# Fitting a minibinder to an OmpA-like domain

The binder covered a surface formed mainly by two helices of an OmpA-like domain-containing protein from Burkholderiaceae, where charged and polar side chains surround a small hydrophobic patch. The target sequence may be one domain of a larger protein.

Target: MLMLLAGCQNTPPKHGLTAAQITALKQAGFHETDEGWEFGINDKVLFETDKFELQPAAQDVITRVASTLLKVGISTVRVYGYTDSTGSDAHNELLSEQRAKAVADELVVAGMARNGLTPIGAGKSHPVADNGTAEGRAQNRRVAIVISTH

Starting binder, 67 residues: SEEIRRERIRKLKRLREEILRYFKDPEEREMPFQILDRMKEPDISEEDFEAKYRSLERRIERAAAAQ

The predicted pose of the binder on its target:
Amino acid sequence: MLMLLAGCQNTPPKHGLTAAQITALKQAGFHETDEGWEFGINDKVLFETDKFELQPAAQDVITRVASTLLKVGISTVRVYGYTDSTGSDAHNELLSEQRAKAVADELVVAGMARNGLTPIGAGKSHPVADNGTAEGRAQNRRVAIVISTH
Amino acid sequence: SEEIRRERIRKLKRLREEILRYFKDPEEREMPFQILDRMKEPDISEEDFEAKYRSLERRIERAAAAQ
Repeated sequence: MLMLLAGCQNTPPKHGLTAAQITALKQAGFHETDEGWEFGINDKVLFETDKFELQPAAQDVITRVASTLLKVGISTVRVYGYTDSTGSDAHNELLSEQRAKAVADELVVAGMARNGLTPIGAGKSHPVADNGTAEGRAQNRRVAIVISTH
Repeated sequence: SEEIRRERIRKLKRLREEILRYFKDPEEREMPFQILDRMKEPDISEEDFEAKYRSLERRIERAAAAQ
């Protein structure tokens, strides 16, 4: 008799984002993917070649992303580092993980809680462009801030 | 340890002096001082302290270069 009221009303359903959250993400430059929402940043903006220390200008980009997420109440994200196909798999995985962590650290500096952030070095997986060209390799060298909706 | 705590105090004091030196507009000081205040939290992890320290150093370097 009372079991419908106790179970359903107090447990938030697994669900997607609100319309207000989606609007804010789109305005900040996130785009929809199969897994949710993604903000990608080319490594050229974030880092010097083969380095994982953030360039000073990158701080402003990451601060604006963090401000958007905090404003709309999003506290859990994954940070994926990606490389192009050059170099060894071990080197690429390590560098991409160090880069993902550097971005996560700056999200923490901007006010996000560390326990909501998952940095992941994804290496050369998931290319978005042709690794056979310099232009395509530059696009594949990126960090993505990902909000999962599933 | 007590040595880590003393080193943190020295770092915090130096950073405060540099913020005041290189960020002349009170509004521009707001973000740097928020970072500094979070570094003073007694429960802050070493990882979070270091991330904030490096980020604040880069912000100060950027402000110094713009003068």

All structures here were predicted, and all binding outcomes were scored from those predictions rather than measured.

At the start, the binder's second helix reached the target's V109 through I35 and R38. Its third helix ran across the site, with E47 and D48 beside the target's R114 at one end and R62 beside the target's P56 and D60 at the other. Each round made swaps in the best binder so far, the incumbent, and compared the variant with it.

## Round 1: E47N/R54Q

In this model, E47N/R54Q appeared to leave the binder much worse at binding. Both swaps removed charges from the third helix: E47 had formed a salt bridge with the target's R114, while R54 only grazed the target's D105. The variant could not be placed reliably, and neither swap could be blamed alone.

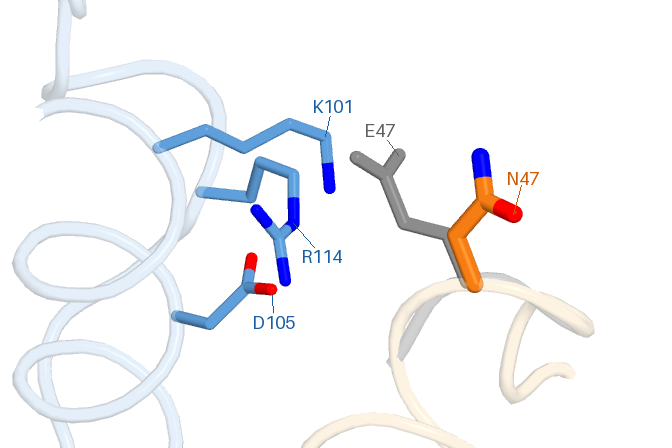
E47N, overlaid on the earlier pose, is shown with the old side chain gray, the new one orange and target K101, D105 and R114 blue. In every panel, a dashed line is a polar contact in that particular model; the text counts only contacts that most of the models share.

## Round 2: K52M

The K52M variant was predicted to bind more strongly, and it became the incumbent. Like lysine, methionine lay against the target's V109, but its uncharged side chain plausibly suited that hydrophobic spot better. Elsewhere, binder M31 met the target's A110, and binder R38 gained a hydrogen bond to the backbone of target V108.

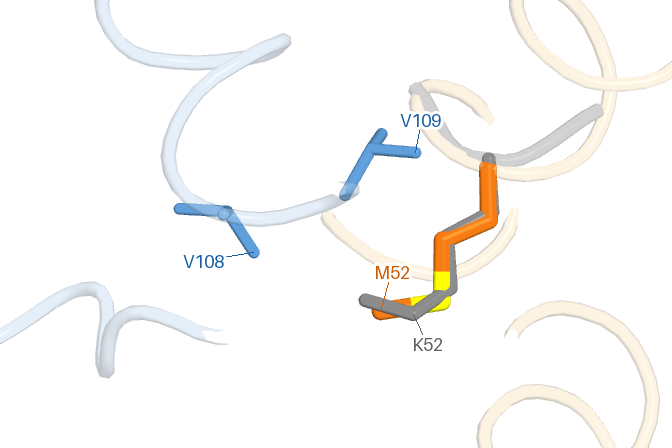
K52M is shown with target V108 and V109.

## Round 3: D48V

Swapped into the incumbent, D48V was predicted to impair binding severely. This third-helix aspartate had paired with the target's R114, a salt bridge that valine cannot make. No dependable pose emerged, suggesting that the charge pair helped locate the binder.

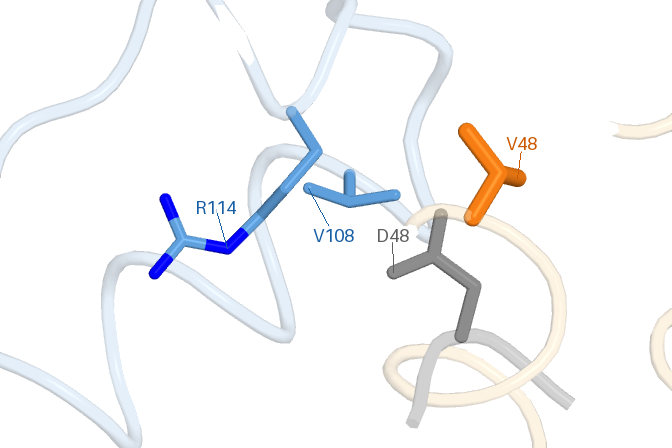
D48V is shown with target V108 and R114.

## Round 4: E47D/R62K

The predicted outcome of E47D/R62K was a greatly destabilized complex. Binder E47 had bridged the target's K101 and R114, while R62 hydrogen-bonded to the backbone of target P56 and paired with D60. Both swaps preserved charge, yet placement became uncertain, so reach or geometry may have mattered at one end or both.

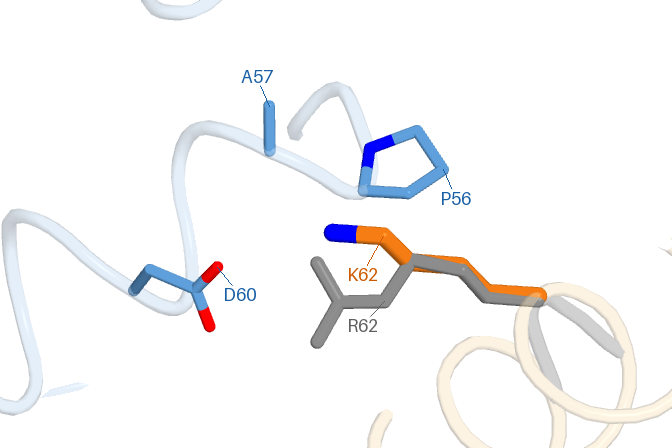
R62K is overlaid on the earlier pose with target P56, A57 and D60.

## Round 5: I35Y/E47Y

I35Y/E47Y appeared to make the modelled binder far worse at holding the target. Y35 still rested on the target's V109. Y47 hydrogen-bonded to the target's D105 and lay against R114, but the salt bridges were gone, as was binder M31's contact with A110. The new bond may have been poor compensation, though the pairing obscured the cause.

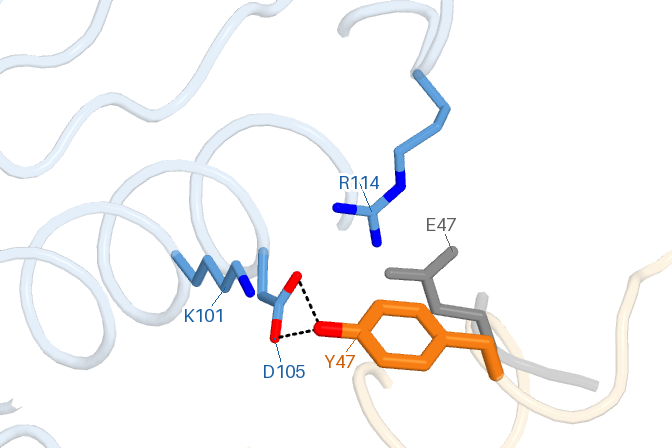
E47Y is shown with target K101, D105 and R114.

## Round 6: E47L

The E47L variant was expected to bind less strongly. Leucine still touched the target's R114 but lost the salt bridges to K101 and R114, and binder R59 lost its hydrogen bond to target T63. Glutamate's attraction to the basic residues apparently outweighed any repulsion from the target's nearby D105.

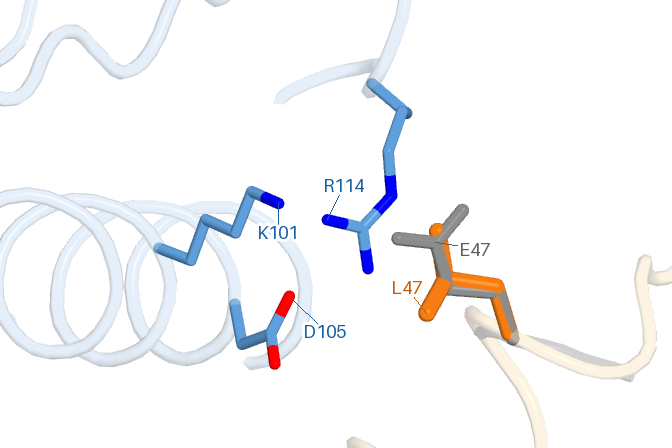
E47L is shown with target K101, D105 and R114.

## Round 7: S55F/R59H

Introducing S55F/R59H sharply impaired predicted binding. Midway along the third helix, S55 had hydrogen-bonded to the target's Q59 and E106; phenylalanine only pressed against them and V109. Binder R59 had bonded to target T63 and E106, whereas histidine merely brushed Q59. Either loss of polar contacts could have contributed.

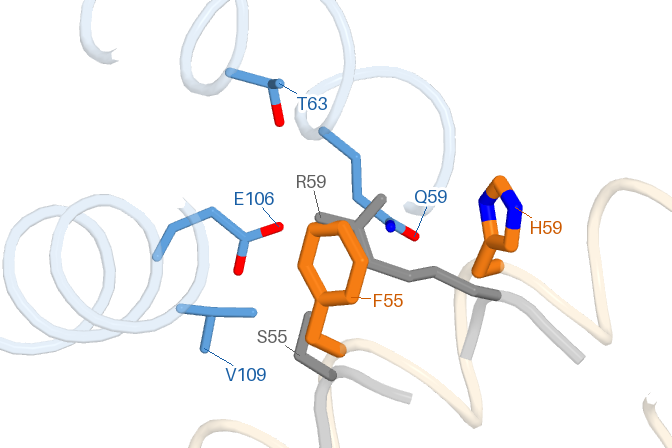
S55F and R59H are shown with target Q59, T63, E106 and V109.

## Round 8: S55Q

S55Q was computed to destabilize the complex greatly, leaving no trustworthy pose. Glutamine can form hydrogen bonds too, but it is much longer than serine. The space among the target's Q59, E106 and V109 likely called for a small side chain.

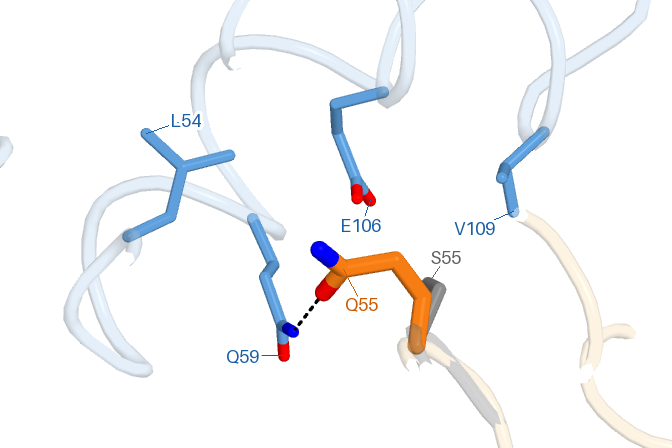
S55Q is shown with target L54, Q59, E106 and V109.

## Round 9: E47L/R58E

In the model, E47L/R58E left a much poorer binder with no settled placement. E47L had already been unfavorable alone. R58 only skimmed the target's E53, L54 and Q59 in this incumbent, but a glutamate near E53 and E106 may have added repulsion.

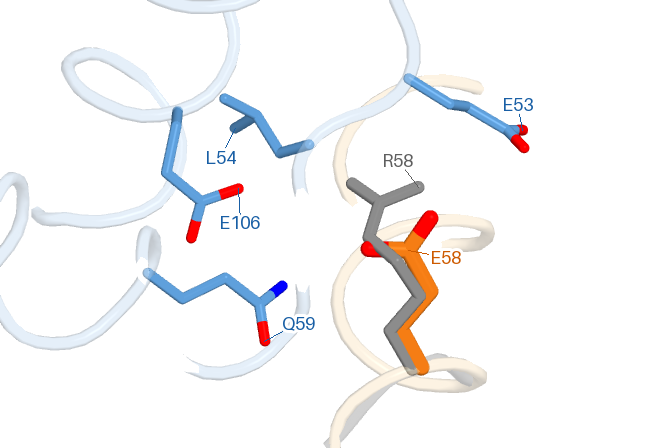
R58E is overlaid on the earlier pose with target E53, L54, Q59 and E106.

## Round 10: I35V/R62I

The I35V/R62I variant was expected to bind more weakly, and its pose shifted. The smaller V35 touched the target's A110 instead of V109, while I62 made no lasting contact. Binder R38 lost its bonds to the target backbone, and new contacts with target L70, K71 and A113 apparently did not compensate.

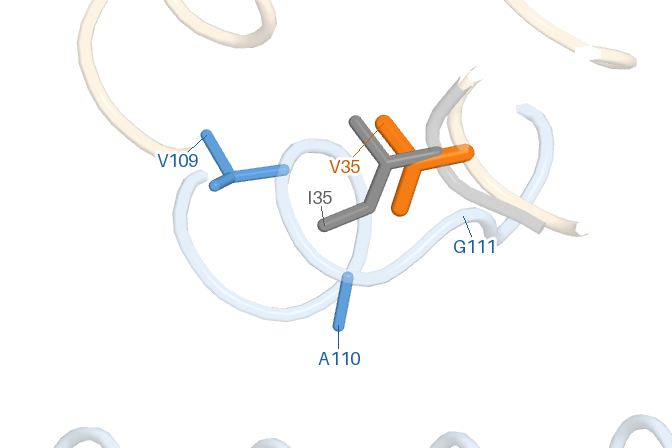
I35V is shown with target V109, A110 and G111, with the old binder overlaid on the new pose.

## Round 11: E47K/R62L

Placed in the incumbent, E47K/R62L heavily impaired computed binding and left the pose unresolved. Lysine brought a positive charge where glutamate had faced the target's K101 and R114, making repulsion plausible. Leucine also could not keep R62's polar bonds to target P56 and D60.

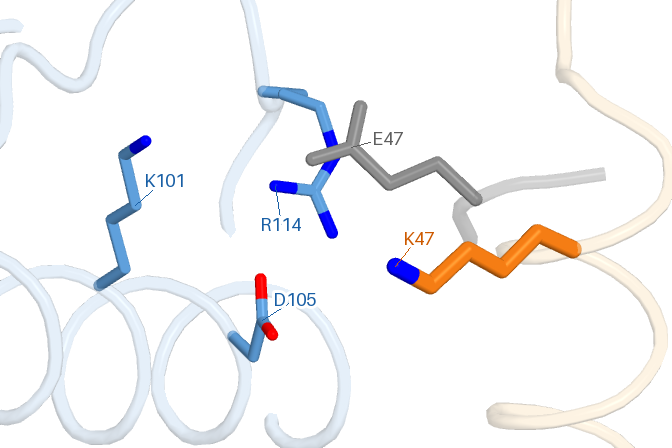
E47K is shown with target K101, D105 and R114.

## Round 12: I35R/R62A

I35R/R62A stabilized the predicted complex and became the incumbent. R35 still leaned on the target's V109, and A62 touched P56 without arginine's polar bonds. Binder R59 left the target's T63 and E106 for D60, and binder D48 met target V108. These contacts did not clearly explain the gain, but they showed that R62 was replaceable.

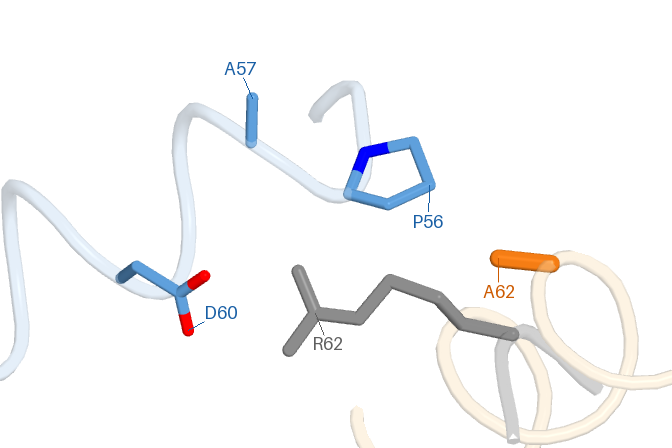
R62A is shown with target P56, A57 and D60.

## Round 13: R35I/E47R

R35I/E47R appeared to leave the binder far worse at binding in this model, with no reliable placement. Isoleucine at 35 had served earlier incumbents, so suspicion fell on E47R, which replaced a salt bridge to the target's R114 with a like charge.

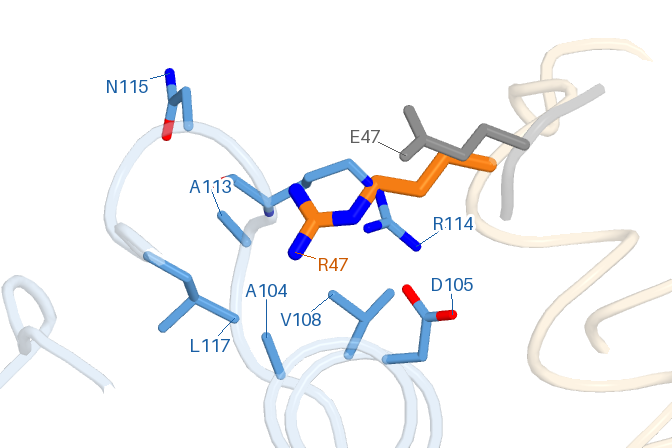
E47R is overlaid on the earlier pose with target residues including D105, V108 and R114.

## Round 14: E28K/R35I

The E28K/R35I variant was predicted to bind more tightly, and it took over as incumbent. Position 28, in the second helix, made no persistent target contact with either side chain, while the restored I35 sat against the target's V109. Binder R58 gained a hydrogen bond to target Q59, and binder R59 regained its salt bridge with E106. Neither swap was tested alone, so the credit could not be assigned.

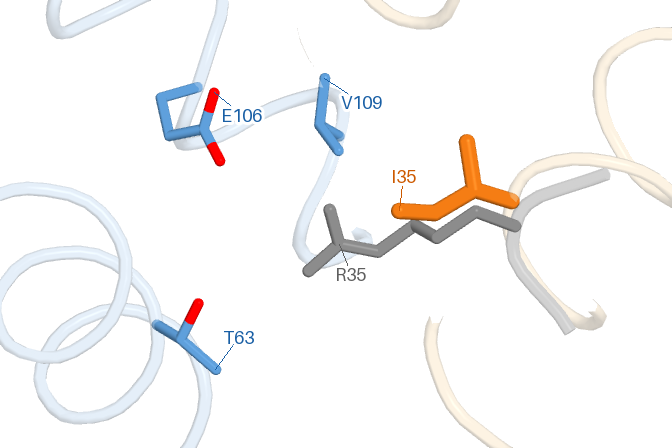
R35I is shown with target T63, E106 and V109.

## Round 15: A51F/S55Y

Swapping in A51F/S55Y was predicted to weaken binding drastically, and no convincing pose remained. A51 had nestled against the target's D105, and S55 among Q59, E106 and V109. Aromatic rings at these close-fitting positions probably crowded the third helix away from the target.

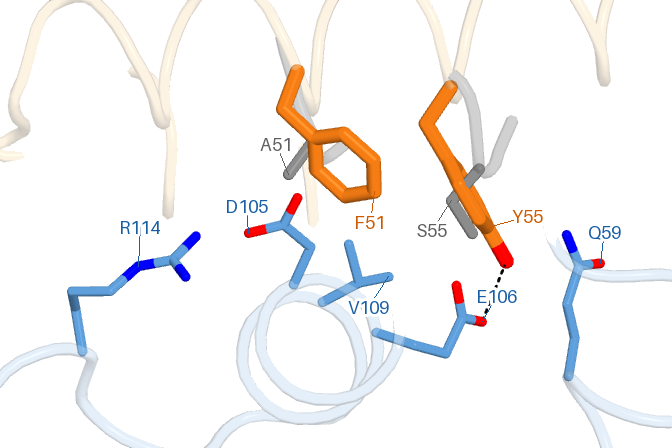
A51F and S55Y are shown with target Q59, D105, E106, V109 and R114.

## Round 16: R58T

The computed outcome of R58T was a much less stable complex of uncertain geometry. In this incumbent, R58 lay along the target's L54, hydrogen-bonded to Q59 and formed a salt bridge with E106. Threonine lacked the charge and probably the reach for that role.

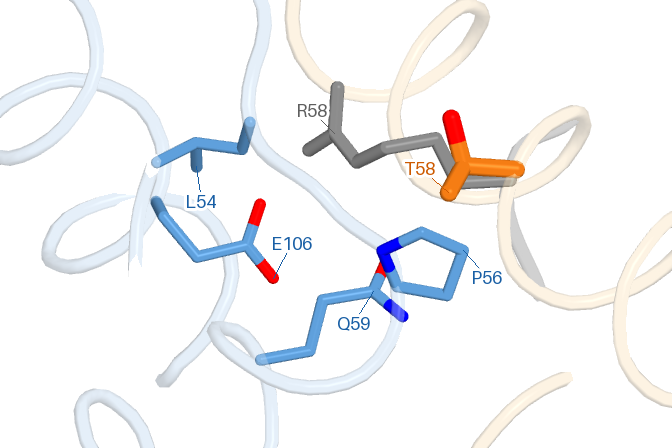
R58T is overlaid on the earlier pose with target L54, P56, Q59 and E106.

## Round 17: I35M

As modelled, I35M left the binder worse at binding. Methionine kept the contact with the target's V109, although binder E47 lost its bridge to target K101. Branched isoleucine may have fitted more snugly, but the contacts did not settle the reason.

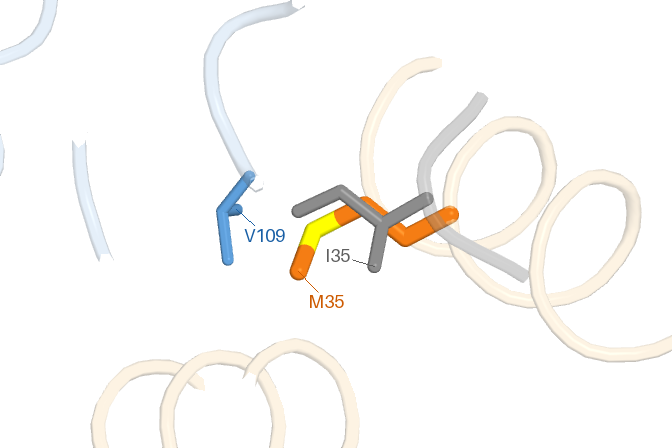
I35M is shown with target V109.

## Round 18: P32A/R58T

The P32A/R58T variant was predicted to bind far less strongly. Position 32, in the second helix, had no stable target contact before or after, and T58 kept none of arginine's. The binder slid toward the target's S67 and K71, losing the hold of I35 and R38 around V109. P32A did not rescue R58T.

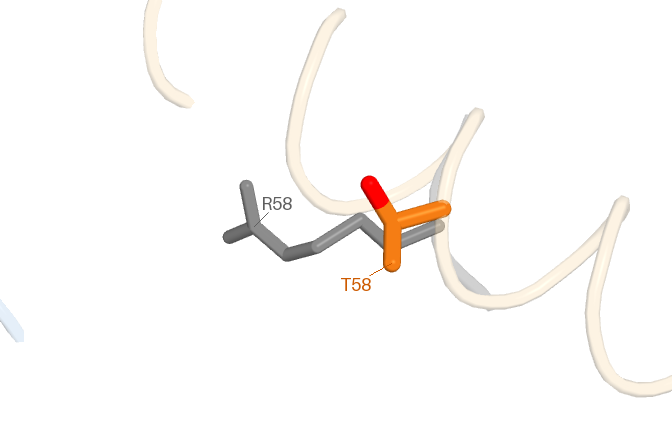
R58T is shown with the old binder overlaid on the new pose and no target residue close enough to draw.

## Round 19: E3A/R58T

Added to the incumbent, E3A/R58T greatly impaired predicted binding and gave no credible pose. E3, in the first helix, had no regular contact with the target. Losing R58's bonds to the target's Q59 and E106 was the likely cause, since R58T alone had fared similarly.

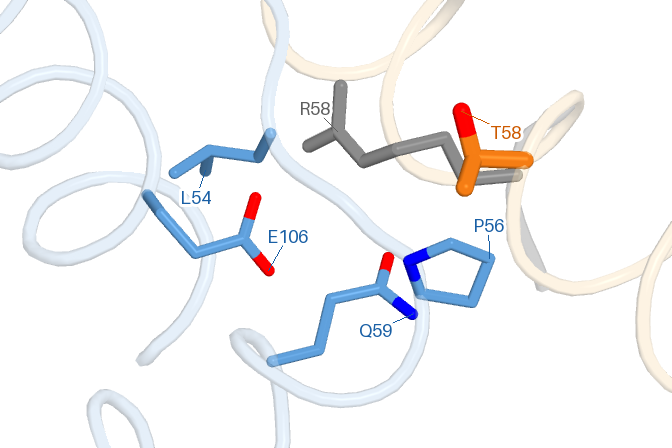
R58T is overlaid on the earlier pose with target L54, P56, Q59 and E106.

## The final design

The best design came from round 14 and carried E28K, K52M and R62A, with position 35 back at isoleucine. It was predicted to bind far better than the start, with a confidently modelled interface.

Final binder: SEEIRRERIRKLKRLREEILRYFKDPEKREMPFQILDRMKEPDISEEDFEAMYRSLERRIEAAAAAQ

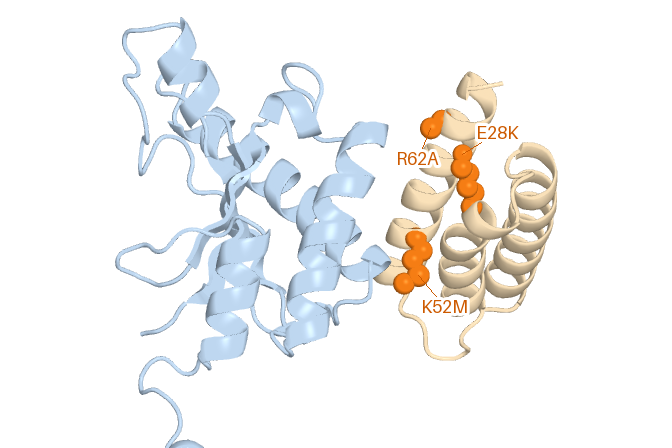
The whole final complex is shown with the target pale blue, the binder pale orange and side chains that differ from the start as orange spheres.

## What this target wants

The predictions favored acidic residues at binder positions 47 and 48: glutamate facing the target's K101 and R114, and aspartate facing R114. Along the same helix, they favored a small serine at 55 and arginine at 58, both bonding to the target's Q59 and E106. Binder R59 also paired with E106 and A51 fitted against D105, though neither was changed alone.

Around the target's hydrophobic V109, isoleucine was preferred to methionine at binder position 35, and R38 held the neighboring target backbone. Methionine was preferred to lysine at 52, although it was not among the final contacts. Alanine sufficed at 62, against the target's P56.

The models argued against removing the negative charge at 47 or 48, enlarging the side chain at 55, or giving up arginine at 58. Positive charge at 47 and bulk at 51 also looked unfavorable, on the weaker evidence of paired swaps.